# Fitting an antibody to a Fusobacterium DUF3848 protein

A glutamate sits on a loop of our target, a DUF3848 domain-containing protein from Fusobacterium, and both chains of the starting antibody Fv reach for it. The site also takes in neighboring helices and the target's N-terminus. Every structure and outcome here is computed, with no binding measurements behind it.

Target: MSKRKKNLEKVIQQCQKTLDRIDEELTKPEPKLTPYDIEMGNFDEVPRLILKEAKKQIKIMMQVLDKNEYMPDYIYPLIDSYLIDTELCDLLFETESIYKKYT

Starting design: VH: QVQLKESGPGLVAPSQSLSITCTVSGFSLEDIAVNWIRQPPGKGLEWLGMIRANGSTSYNSALKSRLSITKDNSKSQVFLKMNSLQTDDTARYYCARRGVDLEDFPLTSYWGQGTLVTVSA VL: DIQMTQTTSSLSASLGDRVTISCRASHDIDDGLNWYQQKPDGTLKLLIYYAEELVSGVPSRFSGSGSGTDYSLTISNLEQEDVATYFCQQIYTSVRTFGGGTKLEIK

A model of the two together, with the target as the first chain:
């Protein structure tokens, strides 16, 4: 197996790990955030709308595996918020980083 | 089933504009980039450009000033426009997308059948 | 844009031969290279992606090699169905460039 194919398998594994973690989070009670709270970054958990969009994008990343054809943007709302020291936020950033590095 | 099909004018006069439509099925243009390639008769393949899921484009530098790629996601259609046609723009024009080889796919690249465009007075 | 050169435009070989088709990039493309087969009827098929990875369903007598700027496609034990034109394509940059093609004929 080539080095390139091994790297792409790492991307798929990372994407799947993050998708599984998003699904786990979506089974929890929905936080009560207004659209204004989301726009202003007034949250300490990743909002459901951001998670659902990230899930959609990560599935596309796994289908394409080429940053020249598909570049995700799900992290930008998270950059403007308070840094949440959570496994989920770390996974979301790490997944985008690994995709860009290895595709 | 992923399918792409080109539809074009067949015959075009020099100096006119070319418009070709790629109609896709089996996938969403909101998710997947579509590429345009042409092949003059008896010659090689020339990549023209692509339009990405988000609508951004990349073009062959030699042809960039004459090319425009757009799409309509709701109609599952991608449009190629090329201005100022000359006889050496005579070619078979293809739309295509890449596949992923990390699952049990028999194919990792999907091409339309192509449409012949002849530029002649 | 990155230029892709296939210096051999045509080659002729016998059934059962082993042939190698070369492709050179003007810049390092870090294994970002595809190989396509175009049959005489015009049908296009991806054979190799990322320089050396065989597409599922492609016969194992096809293989890809190379790195940096120099790449090659090898066809072992040539069969009549291998009569085709072979194109390399770089996918390292957003502007996807093809080589000029190598036409393979069997005597």

Numbering runs sequentially along each chain. Antibody residues carry VH or VL; all others, including that glutamate, Glu69, belong to the target. Each variant is built on, and compared with, the best design so far.

## The Asp66–Glu69 loop

Problem: VH Arg52 hydrogen-bonds to the Asn68 backbone and rests against Glu69. VH Arg98 binds the Val64 backbone and forms a salt bridge with Asp66, while VL Ser94 hydrogen-bonds to Asn68. What does VH R52D/VH R98L/VL S94N do?

Solution: Computed binding goes down sharply, and no reliable pose emerges. Removing positive charge and adding negative charge beside an acidic loop is a likely cause, though the mutations are not tested separately.

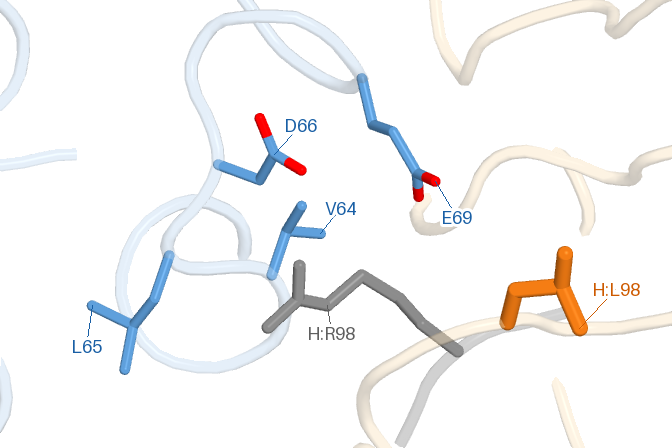
VH R98L near Val64, Leu65, Asp66 and Glu69, with the variant laid onto the earlier pose (old side chain gray, new one orange, target residues blue). Each close-up shows one of several predicted models, with close polar atoms joined by dashes; the text counts only contacts that most of the models share.

Problem: VH Met50 lies against Glu69, and VH Val100 only grazes Met62 through Leu65. How does VH M50E/V100L fare?

Solution: It is predicted to impair binding, and the pose becomes uncertain. VH Glu50 may repel Glu69, but the leucine could also contribute.

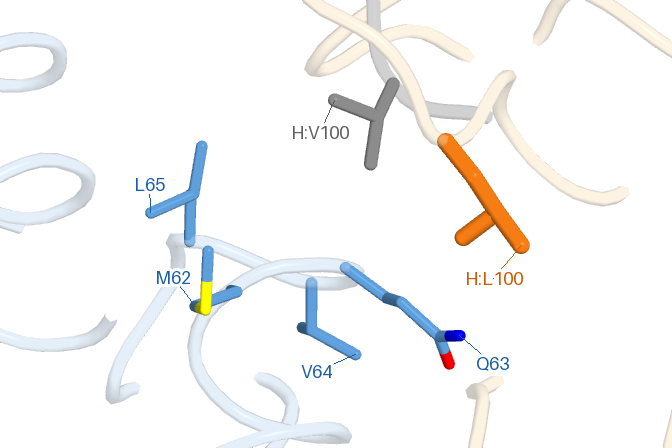
VH V100L beside Met62, Gln63, Val64 and Leu65.

## The N-terminal patch and its surroundings

Problem: VL Gly32 has no consistent contact with the target. What happens with VL G32D?

Solution: This mutation is predicted to be helpful and is carried forward. The aspartate forms a salt bridge with Arg4, and VH Val100 settles against Leu65. Supplying a charge partner where glycine has no side chain probably explains the gain.

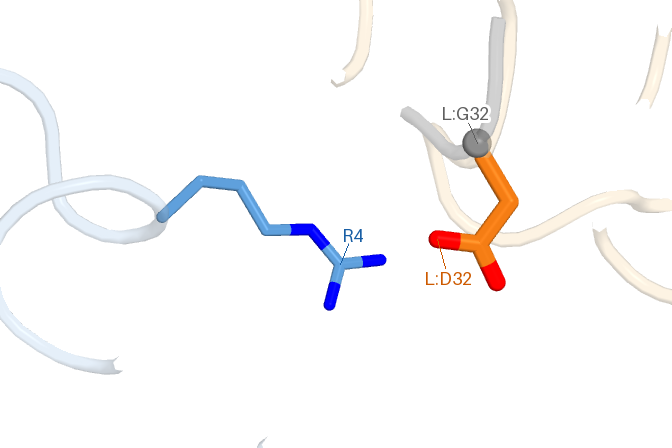
VL G32D with Arg4.

Problem: VH Ala53 touches Tyr70, and VH Val100 touches Gln63 and Leu65. VL Glu53 hydrogen-bonds to Ser2 and lies against Ser2 and Lys5. What follows from VH A53L/VH V100M/VL E53Y?

Solution: The combination is expected to hurt. Without a dependable pose, it is unclear which of these larger side chains is responsible.

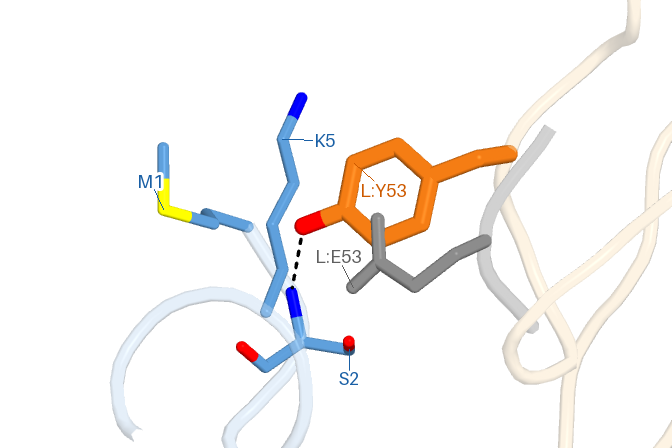
VL E53Y near Met1, Ser2 and Lys5.

Problem: What does VL E53Y do alone, replacing the glutamate that meets Ser2 and Lys5?

Solution: Computed binding goes down here too, again with an uncertain pose. Glutamate probably suits this spot because it accepts hydrogen bonds and offers negative charge near Lys5, whereas tyrosine is bulky and neutral.

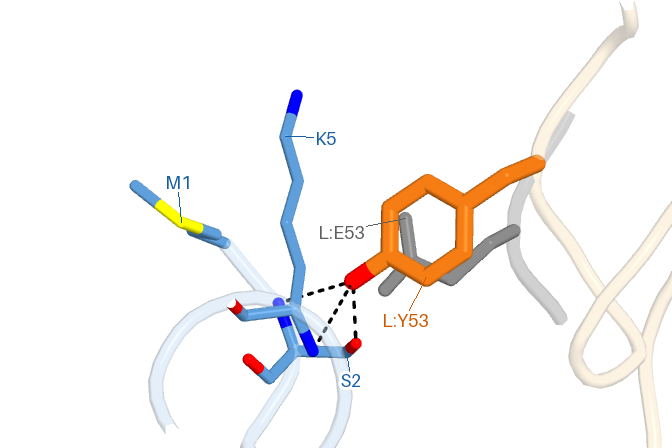
The single mutation VL E53Y beside Met1, Ser2 and Lys5.

## Around Glu69 and across the light chain

Problem: VL Asp30 forms a salt bridge with Arg4, and VL Arg96 does so with Asp66 and Glu69. How does the complex respond to VL D30S/R96F?

Solution: The pair is predicted to destabilize it severely, leaving no trustworthy pose. Neither replacement is charged, so lost charge pairing at either patch could be the reason.

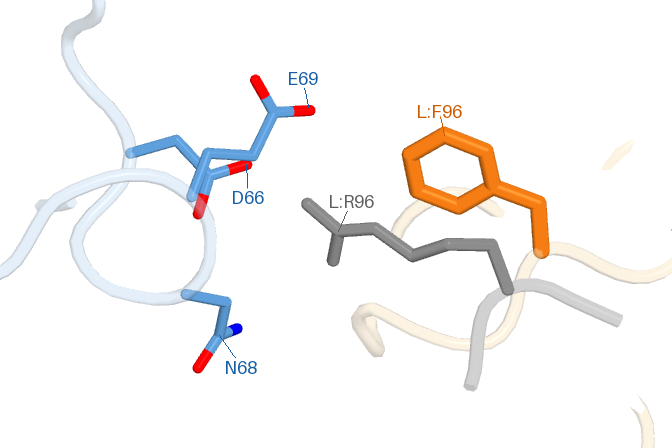
VL R96F near Asp66, Asn68 and Glu69.

Problem: VH Ala33 sits against Glu69. What is the effect of VH A33G?

Solution: Removing just this methyl group is predicted to be very harmful, and the model cannot place the antibody with confidence. The methyl may help seat Glu69, or glycine may loosen CDR-H1.

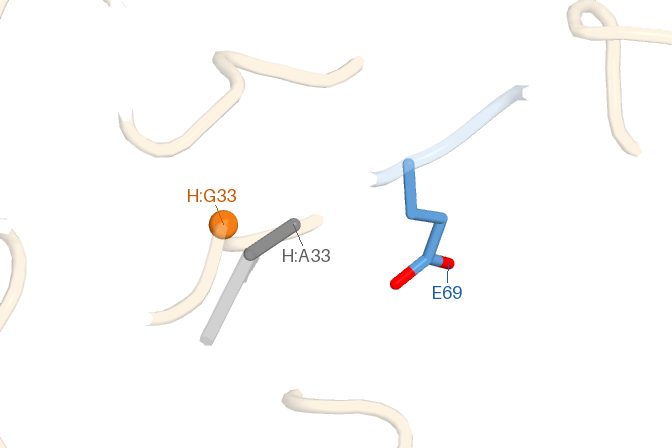
VH A33G next to Glu69.

Problem: VH Arg52 contacts the Asn68 backbone and Glu69, while VL Arg96 pairs with Asp66 and Glu69. What about VH R52N/VL R96H?

Solution: Computed binding drops steeply, with no convincing pose. Both replacements are polar, but shorter and largely neutral, so they probably lack the reach and charge this loop favors.

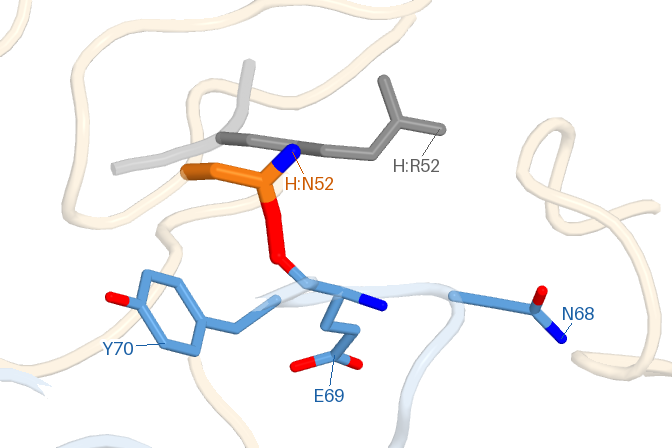
VH R52N with Asn68, Glu69 and Tyr70.

Problem: VH R52K/VL E53Q swaps in close chemical relatives for the arginine at Asn68 and Glu69 and the glutamate at Ser2 and Lys5. How does it compare?

Solution: It is predicted to impair binding. VH Lys52 keeps the backbone hydrogen bond to Asn68, while VL Gln53 hydrogen-bonds to Lys5 but lets go of Ser2. Elsewhere, VL Asp30 gains a salt bridge with Lys3 and VH Arg98 loses packing against Asp66. The loss at Ser2 would fit the tyrosine result, although the lysine may share the blame.

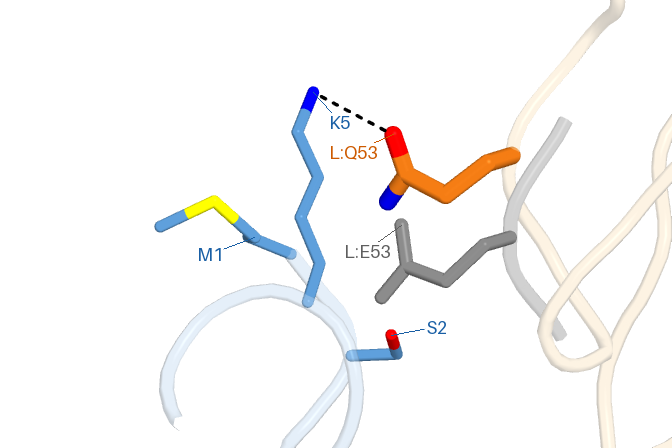
VL E53Q near Met1, Ser2 and Lys5.

## From Gln63 to Tyr70

Problem: VH Ile32 only brushes Gln63 and Val64, and VH Pro106 makes no regular target contact. What does VH I32F/P106S bring?

Solution: Computed binding goes up substantially, and both mutations stay. VH Phe32 lies against Gln63 and Val64, while VH Ser106 remains off the target. New hydrogen bonds link VH Asn35 to Glu69 and VH Arg98 to the Leu65 backbone. The ring may fill space that isoleucine leaves open, but replacing proline could also let CDR-H3 settle differently.

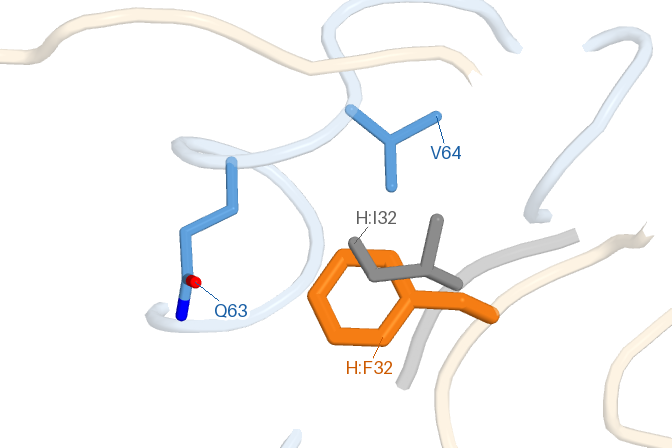
VH I32F with Gln63 and Val64.

Problem: VH Ala53 touches Tyr70, and VL Ser94 hydrogen-bonds to Asn68. What happens when both shrink in VH A53G/VL S94A?

Solution: The pair is predicted to stabilize the complex and joins the best design so far. VH Gly53 has no lasting target contact, VL Ala94 simply rests on Asn68, and VL Glu52 gains a hydrogen bond to the Ser2 backbone. These contacts do not readily explain the gain, but the old ones appear dispensable.

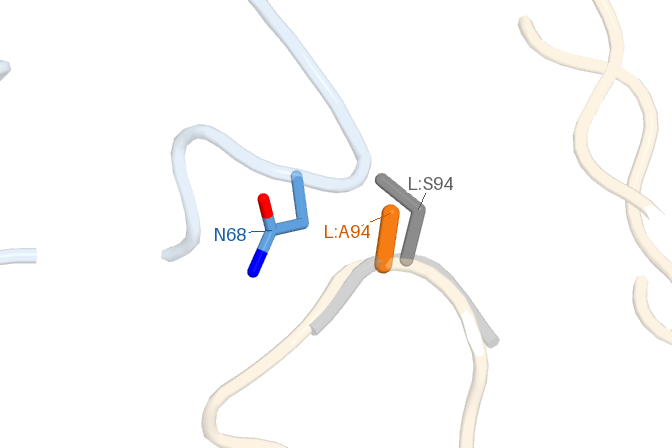
VL S94A beside Asn68.

## CDR-H3 and the neighboring light-chain loops

Problem: VH Val100 contacts Gln63, Val64 and Leu65, VH Phe105 contacts Ile12 and Met62, and VH Thr108 has no steady partner on the target. How does VH V100Y/F105N/T108K do?

Solution: It is predicted to be harmless but no real advance, so it is not kept. VH Tyr100 reaches Lys5, Leu8, Ile12 and Leu65 and forms a backbone-to-backbone hydrogen bond with Gln63. The VH Asn105 backbone binds Lys5, VH Leu102 takes over Ile12 and Met62, and VH Lys108 stays clear. However, VH Arg98 loses its hold on Val64 and the Leu65 backbone, which may cancel the gains.

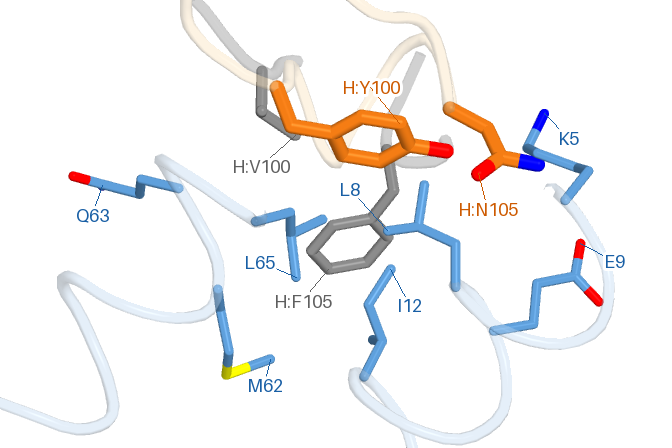
VH V100Y/F105N among Lys5, Leu8, Glu9, Ile12, Met62, Gln63 and Leu65.

Problem: VH Arg98 binds the Val64 and Leu65 backbones, pairs with Asp66 and touches Glu69. VH Leu102 rests on Gln63. What comes of VH R98I/L102I?

Solution: This variant is expected to hurt badly, and its pose is unreliable. Like the leucine tried earlier, isoleucine at VH 98 offers neither charge nor side-chain hydrogen bonds. That is the likelier cause, although VH L102I is not tested alone.

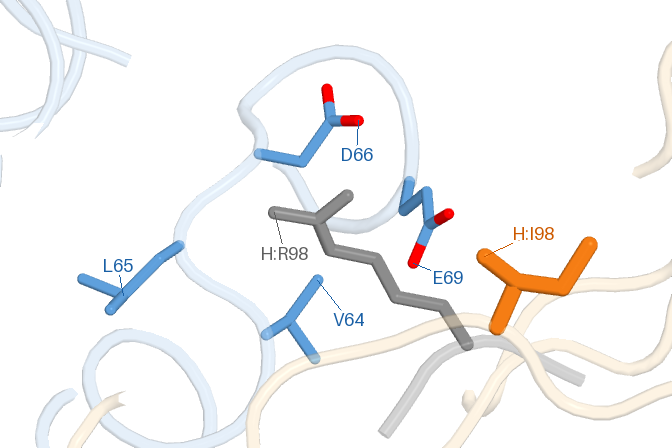
VH R98I near Val64, Leu65, Asp66 and Glu69.

Problem: VL Asp31 makes only glancing contact with Lys3 and Arg4, while VL Arg96 forms salt bridges with Asp66 and Glu69. Where does VL D31S/R96Q lead?

Solution: Computed binding falls a long way. VL Ser31 just skims Arg4, and VL Gln96 hardly reaches Glu69. VH Arg98 gains a salt bridge with Glu69 but releases Val64, and VH Met50 loses Glu69. Every variant replacing VL Arg96 does much worse, which points to its charge, though each also carries another mutation.

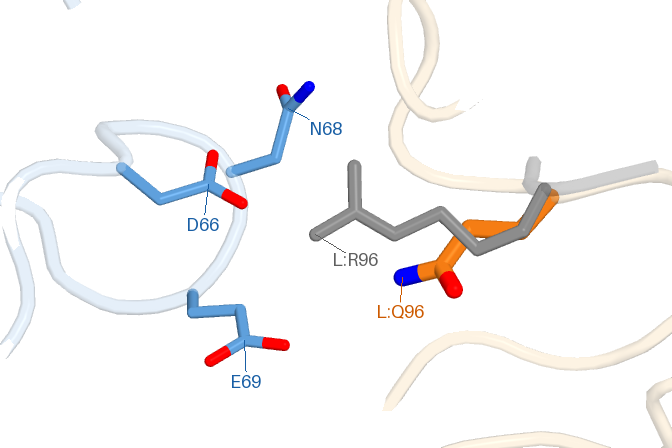
VL R96Q with Asp66, Asn68 and Glu69.

Problem: VH Val100 still touches Gln63 through Leu65, VH Phe105 touches Ile12 and Met62, and VH Ser109 has no stable target contact. What does VH V100Y/F105N/S109I do?

Solution: It is predicted to improve binding and is kept. VH Tyr100 covers Leu8, Ile12, Gln63 and Leu65, with a backbone hydrogen bond to Gln63. The VH Asn105 backbone again binds Lys5, and VH Leu102 shifts from Gln63 to Ile12 and Met62. This time VH Arg98 retains its backbone hydrogen bonds, which may let the new packing pay off. Neither VH Ile109 nor the earlier VH Lys108 contacts the target steadily, so their influence is presumably indirect.

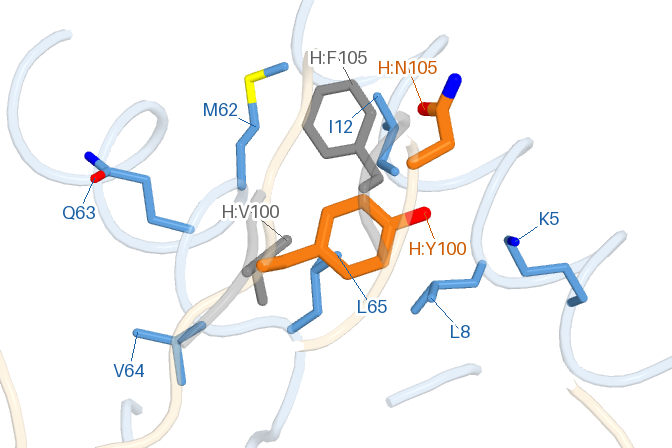
VH V100Y/F105N among Lys5, Leu8, Ile12, Met62, Gln63, Val64 and Leu65.

## The whole interface

That last variant is the best overall, carrying VH I32F/A53G/V100Y/F105N/P106S/S109I and VL G32D/S94A. Its computed binding is far better than the starting design's, and its interface is modelled with confidence.

Final design: VH: QVQLKESGPGLVAPSQSLSITCTVSGFSLEDFAVNWIRQPPGKGLEWLGMIRGNGSTSYNSALKSRLSITKDNSKSQVFLKMNSLQTDDTARYYCARRGYDLEDNSLTIYWGQGTLVTVSA VL: DIQMTQTTSSLSASLGDRVTISCRASHDIDDDLNWYQQKPDGTLKLLIYYAEELVSGVPSRFSGSGSGTDYSLTISNLEQEDVATYFCQQIYTAVRTFGGGTKLEIK

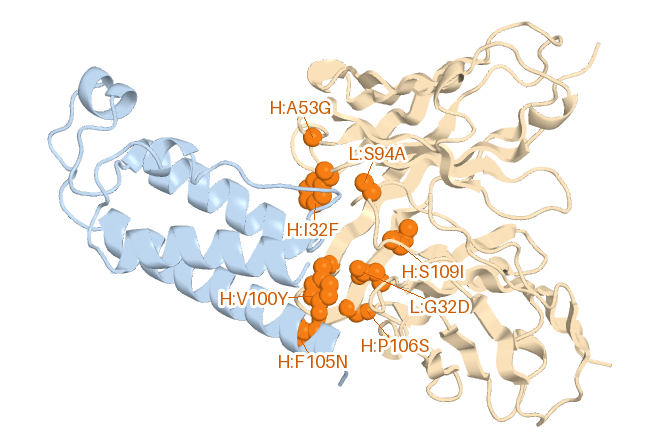
The final complex, with the target pale blue, the antibody pale orange and side chains that differ from the start as orange spheres.

## What this target wants

The predictions favor matching charge at each end of the site. The Asp66–Glu69 loop wants long, positive side chains: arginines at VH 52, VH 98 and VL 96, with VH Arg98 also holding the Val64 and Leu65 backbones. The N-terminal patch wants acids, with VL Asp30 and VL Asp32 at Arg4, and VL Glu53 at Ser2 and Lys5.

Between these patches, the favored designs use aromatic and hydrophobic packing: VH Phe32 on Gln63 and Val64, and VH Tyr100 with VH Leu102 over Leu8, Ile12, Met62 and Leu65. Small residues suit VH 53 and VL 94. All of these packing and size changes arrive in combinations, so their individual worth is unknown.

The predictions argue against glycine at VH 33 and tyrosine at VL 53, each harmful alone. With less direct evidence, they also discourage adding acids beside Glu69 or giving up the arginines that surround it.